# Minibinder variants against a bacterial Rieske domain-containing protein

Target sequence: MPNAAFMFVKLASQSELPAEGEAKEFALGDKVICVANVNGVISAIDNVCLHRGGPLGQGTIEGDKLVCPWHGWQWDPKTGQAAHNPAAKLAIYPLKIENGEVMIEV

Starting binder: QRSYALMTPRERIAHDARGYAETAREILSELRDARRRGDEAEAARLSRKYRRQLRLAAKFARKVRRAQ

The two are predicted to dock like this:
């Protein structure tokens, strides 16, 4: 039996991905995943800002950082690290596109 | 703080609505302070953010009702 904690599942169709410079929320079972598009690089991270729970996929991309829409904490979407507090790190999810479908490992 | 993973979809929408309302109140306090000290550029920035937070709070509050 595969380890159910780490397997690729369909998140969305490729056509649903955020445009460059945007972030978007995606529901996956009981999780919400933030997907960010920074200079054409698609990253998937946990949607819940560690500061006070702000929904990161409703935020903005400023430069190469994802900015929480509540208090403006900046997150590197590739590594999950907060720019001003390196001890704060969000879960990141490996992502691949197969046959027009976006797959992430959760 | 309650885990986001334990919330239903409706509870997550309500959580977002409350967060936008809460941050709007915090920004309003900051906006009043900026106005008192005559910092017009900061006041303009905060005013735009304040209005955005109120709009989003209302949007998500309506969304909670539709999720029933």
């Amino acid at each position: 039996m595969p380890n159910a904690a780490f397997m690729f599942v369909k998140l969305a169709s490729q056509s649903e991905l955020p445009a460059e410079g945007e972030a978007k929320e995606f529901a996956l079972g009981d999780k919400v995943i933030c997907v960010a598009n920074v200079n054409g690089v698609i990253s998937a991270i946990d949607n819940v800002c560690l500061h006070r729970g702000g929904p990161l996929g409703q935020g903005t991309i400023e430069g190469d950082k994802l900015v929480c829409p509540w208090h403006g904490w900046q997150w590197d979407p590739k590594t999950g690290q907060a720019a001003h507090n390196p001890a704060a790190k969000l879960a990141i999810y490996p992502l691949k596109i197969e046959n027009g479908e976006v797959m992430i490992e959760v | 703080q309650r885990s986001y993973a334990l919330m239903t979809p409706r509870e997550r929408i309500a959580h977002d609505a409350r967060g936008y309302a809460e941050t709007a109140r915090e920004i309003l306090s900051e906006l009043r302070d900026a106005r008192r000290r005559g910092d017009e550029a900061e006041a303009a920035r905060l005013s735009r953010k304040y209005r955005r937070q109120l709009r989003l709070a209302a949007k998500f509050a309506r969304k909670v009702r539709r999720a029933q």

All structures and changes in binding described here were computed, and none was measured.

## Helix contacts around target W70 and D30

Variant 1, mutations G19I and F60N. Predicted affinity against the starting design, which served as the reference: down. Binder G19, in helix 1, had grazed target W70, while F60, in helix 2, had rested against target Q58. The variant could not be placed reliably, so crowding by isoleucine and loss of the aromatic ring were only possible explanations.

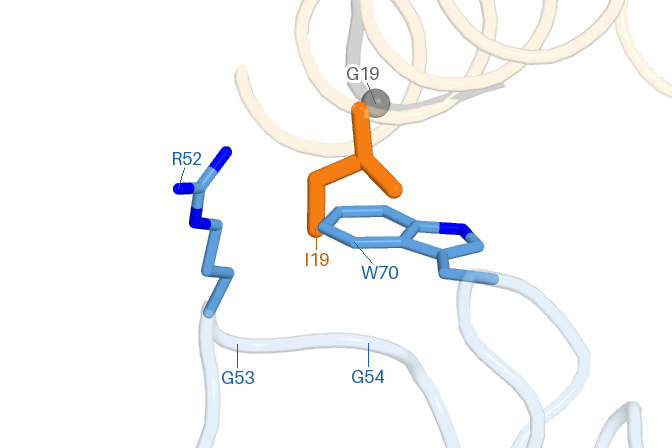
G19I laid onto the earlier pose near target R52, G53 and W70, with the old side chain gray, the new one orange and target residues blue. In every panel, a dashed line is a polar contact in that particular model; only those that persist from model to model count as bonds in the text.

The bottom line on variant 2, R12Q with K49F, was much poorer predicted binding. Binder R12, in helix 1, had hydrogen-bonded to the target D30 backbone and lain against V32. Binder K49, in helix 2, had brushed target P69 and W70. No dependable pose emerged, but glutamine may have lacked arginine's reach.

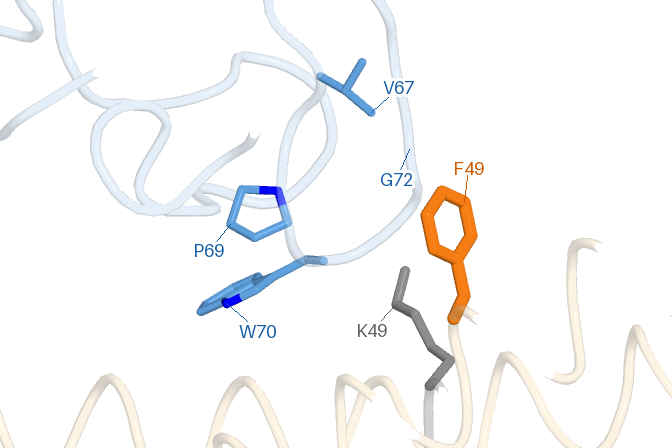
K49F beside target V67, P69, W70 and G72.

After H15V and Y20L in variant 3, predicted affinity was far lower. In helix 1, binder H15 had hydrogen-bonded to the target G53 backbone, and Y20 to target Q58. Both rings had leaned on target W70, with Y20 also covering P69. Valine and leucine side chains cannot form those hydrogen bonds, a plausible cost, although the new contacts remained unresolved.

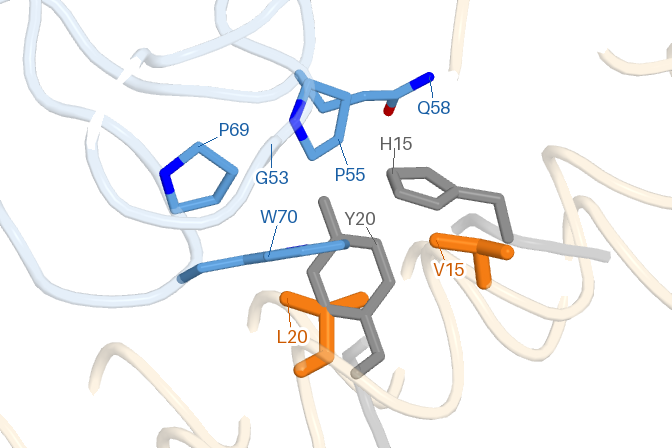
H15V and Y20L near target G53, Q58, P69 and W70.

In variant 4, the binder was altered by A5N and R12M, and its modelled grip loosened. A5, in the binder's N-terminal loop, had only skimmed target D30. Methionine is long like arginine but cannot donate a side-chain hydrogen bond to the D30 backbone. That may have mattered, though the placement was uncertain.

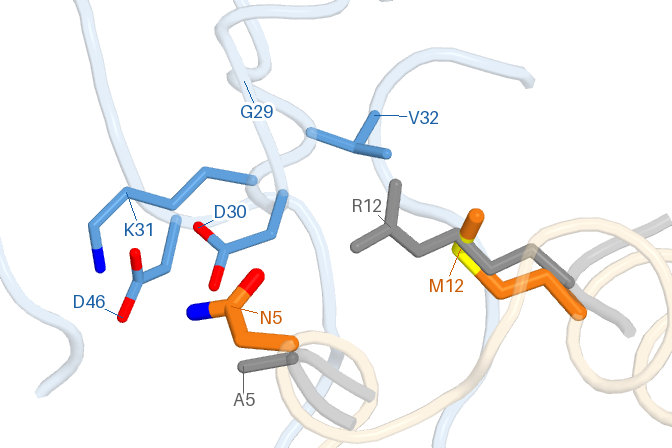
A5N and R12M near target D30, K31 and V32.

## The region of target R52 and P69 to H71

Computationally, variant 5, carrying A5E and E26Q, bound far less favorably than the reference. Binder E26, in helix 1, had formed a salt bridge with target R52 and a hydrogen bond with target H71. Glutamine removed that charge, while A5E added an acid that might repel target D30. No trustworthy pose was available to check either idea.

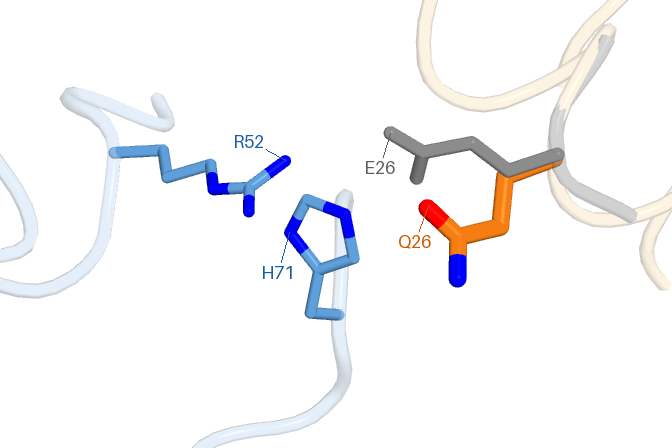
E26Q laid onto the earlier pose beside target R52 and H71.

Variant 6, mutation K49R. Predicted affinity: down. The binder's lysine had touched target P69 and W70 only lightly, yet the arginine variant had no settled pose. Since the charge was preserved, the broader guanidinium group may have fitted poorly, as might the ring in K49F.

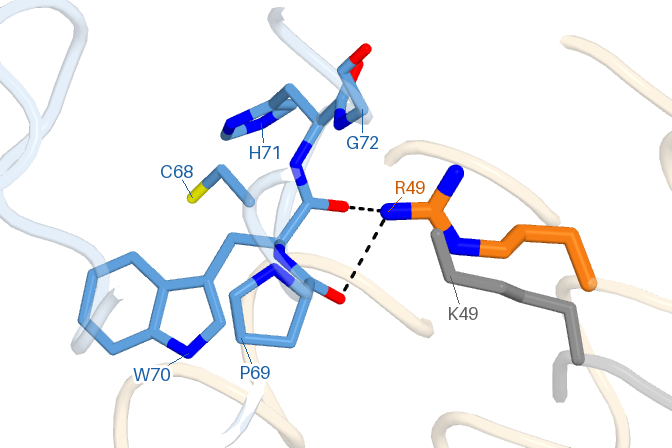
K49R near target P69, W70 and H71.

For variant 7, Q1G with Y20L, the bottom line was much weaker predicted binding. Binder Q1, at the chain's tip, had made no lasting contact, whereas Y20 had engaged target Q58, P69 and W70. The new complex was ill defined. Losing tyrosine seemed the likelier cause, though Y20L was never tested alone.

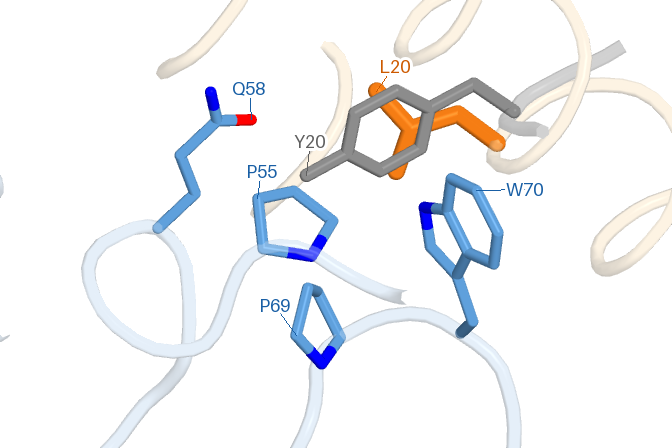
Y20L among target P55, Q58, P69 and W70.

After E26F and Q53E in variant 8, computed affinity was much lower. Phenylalanine could not reproduce binder E26's polar bonds to target R52 and H71. Binder Q53, in helix 2, had hydrogen-bonded to the target P69 backbone, whose carbonyl needs a donor that glutamate lacks. Either loss could have contributed, but no reliable pose showed the consequences.

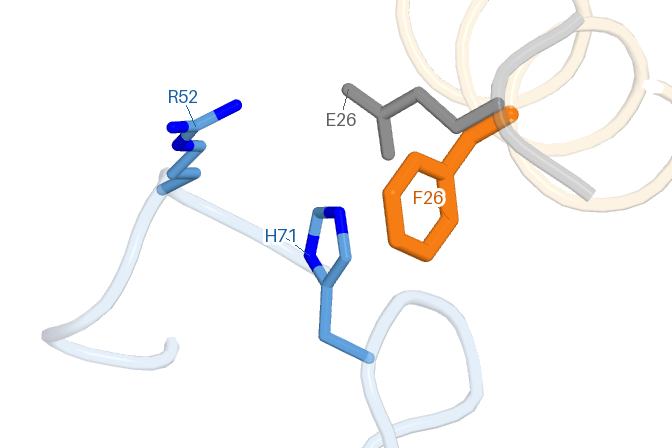
E26F laid onto the earlier pose near target R52 and H71.

## Positions along both binder helices

In variant 9, the binder received R12K and H15V, and its predicted hold loosened greatly. Lysine kept the charge but may not have matched arginine's fit against target D30 and V32. Valine removed the ring that had reached target G53 and W70. The binder's new position was uncertain.

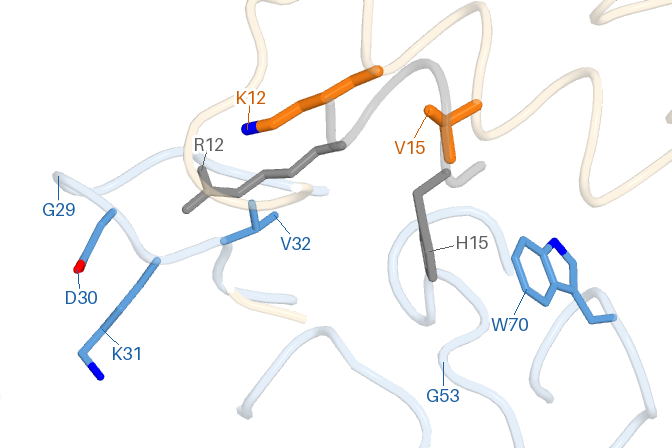
R12K and H15V near target D30, V32, G53 and W70.

Computationally, variant 10, carrying Q53M, bound more favorably and became the reference. The hydrogen bond to the target P69 backbone gave way to a glancing touch, and binder T23 stopped packing against target H71. These contacts did not explain the gain.

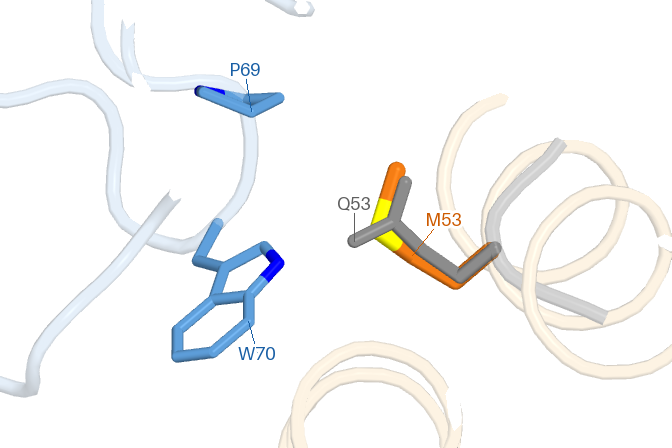
Q53M beside target P69 and W70.

Variant 11, mutations S47A and R51E. Predicted affinity: about flat. Neither helix 2 position held a steady target contact before or after, which may be why even a charge reversal was tolerated. The mutations were not kept.

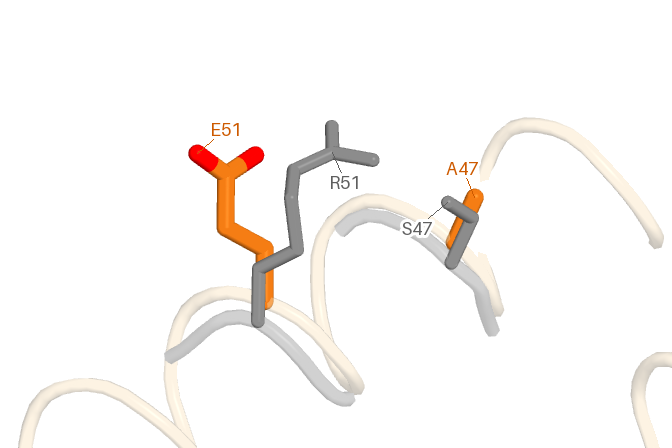
S47A and R51E, with no target residue near enough to draw.

The bottom line on variant 12, T23S with A24S, was greatly improved predicted binding, and it became the reference, retaining M53. In helix 1, binder T23 had lain against target W70, whereas S23 met both W70 and H71. Position 24 had no steady contact in either form.

The pose also shifted. Binder A5 settled against target D30 and K31, and binder K49 traded a hydrogen bond to the target W70 backbone for packing against H71. Binder R12 and H15 lost their packing against target V32 and W70, respectively. Removing threonine's methyl group may have let the helix reseat, but the two mutations were not separated.

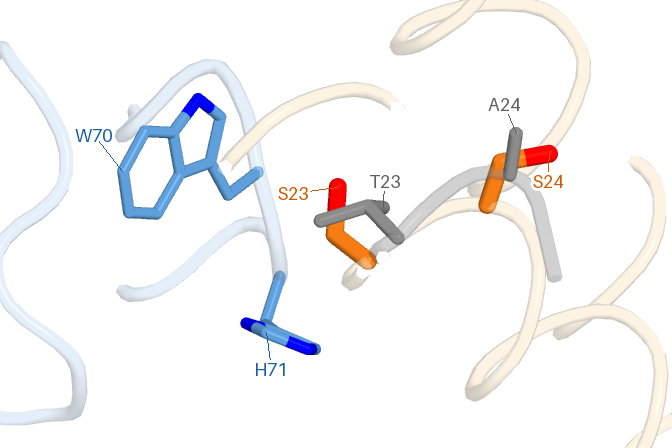
T23S and A24S with target W70 and H71.

After R12W and S23M in variant 13, predicted affinity was far lower. Binder R12 had by then only grazed target A27, whereas W12 hydrogen-bonded to the target D30 backbone and covered V32 and V48. Binder M23 still met target W70 and H71. As the pose moved, binder L6, M7 and H15 gained contacts, but Y4 lost its packing against target V32, and A5 against D30 and K31. The bulkier side chains may have displaced a better arrangement.

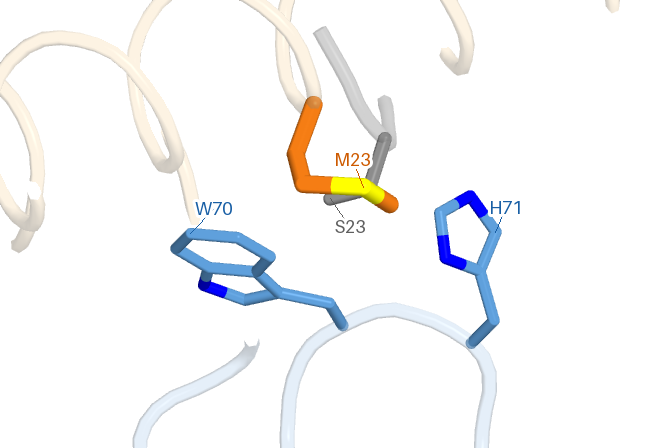
S23M beside target W70 and H71.

In variant 14, the binder was altered by A41E and M53Q. Its modelled grip tightened, making it the reference. Position 41, in helix 2, made no steady contact either way, and the restored Q53 lay against target W70 just as M53 had. The contacts left the gain unexplained. Methionine's earlier advantage may have depended on the old pose, or E41 may have helped indirectly.

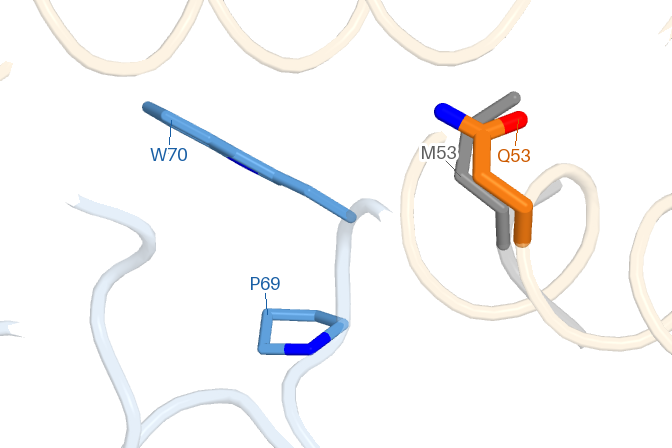
M53Q next to target P69 and W70.

## The binder's N-terminal loop and the middle of helix 1

Computationally, variant 15, carrying A5Y and G19I, bound much less favorably than the reference. Binder position 5 left target D30 and K31, instead hydrogen-bonding to target E25 and N47 and packing against E25 and V32. Binder I19 pressed on target W70, which glycine had merely brushed. In the shifted pose, binder Y4 moved from target V32 to P55 and W70. Binder D16 left target P55 and the like-charged E25 and hydrogen-bonded to W70. Added bulk may have forced a poorer fit despite the new bonds.

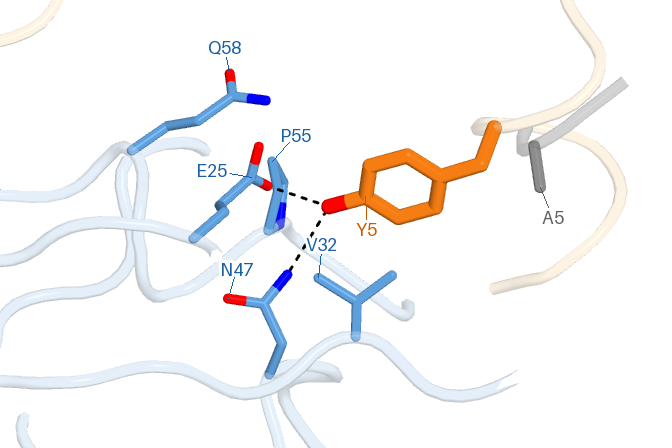
A5Y near target E25, V32 and N47, with the old binder laid onto the new pose.

Variant 16, mutations H15A and G19M. Predicted affinity: sharply down. Binder H15 had lightly touched target G53 and W70, and G19 had skimmed W70. No credible pose resulted. As with G19I, a large side chain may have lacked room beside the tryptophan, though losing histidine could also have mattered.

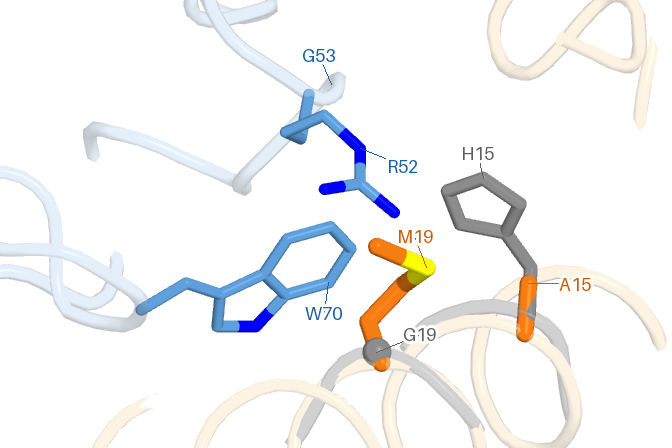
H15A and G19M laid onto the earlier pose near target R52, G53 and W70.

## The whole interface

The best design was variant 14, which differed from the start by T23S, A24S and A41E. Its predicted binding was far better than the starting design's, and its interface was modelled with confidence.

Final sequence: QRSYALMTPRERIAHDARGYAESSREILSELRDARRRGDEEEAARLSRKYRRQLRLAAKFARKVRRAQ

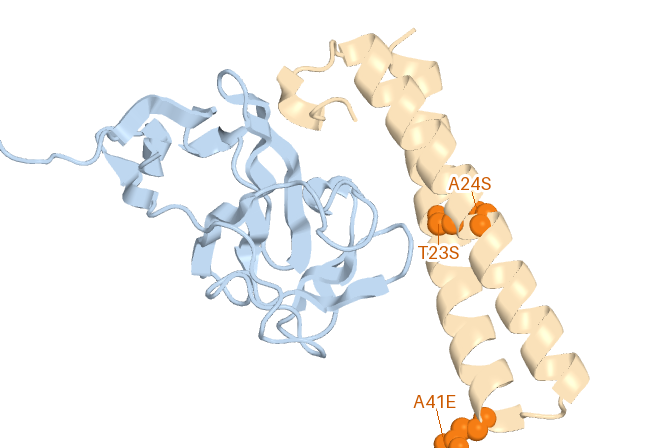
The final complex, with the target pale blue, the binder pale orange and side chains that differ from the start as orange spheres.

The predictions favored a binder built around target P69, W70 and H71. On helix 1, that meant an aromatic, hydrogen-bonding Y20 against target Q58, P69 and W70, a small S23 against W70 and H71 (introduced together with S24), and an acidic E26 for target R52 and H71. Binder D16 added contacts with target P55 and Q58. In the binder's loop, aromatic Y4 covered target V32 and V48, and small A5 fitted against D30 and K31.

On helix 2, lysine was preferred to arginine at position 49, and in the final design it engaged target H71. Binder Q53 lay against target W70, binder R52 formed a salt bridge with target E62, and hydrophobic L56 covered target G59, T60 and P69, although the last two binder positions were never varied.

The predictions disfavored variants that enlarged binder A5, G19 or S23, or replaced R12, H15, Y20, E26 or F60, though all of that evidence came from paired mutations. Overall, they favored keeping the polar anchors and using small side chains where the binder approached the target closely.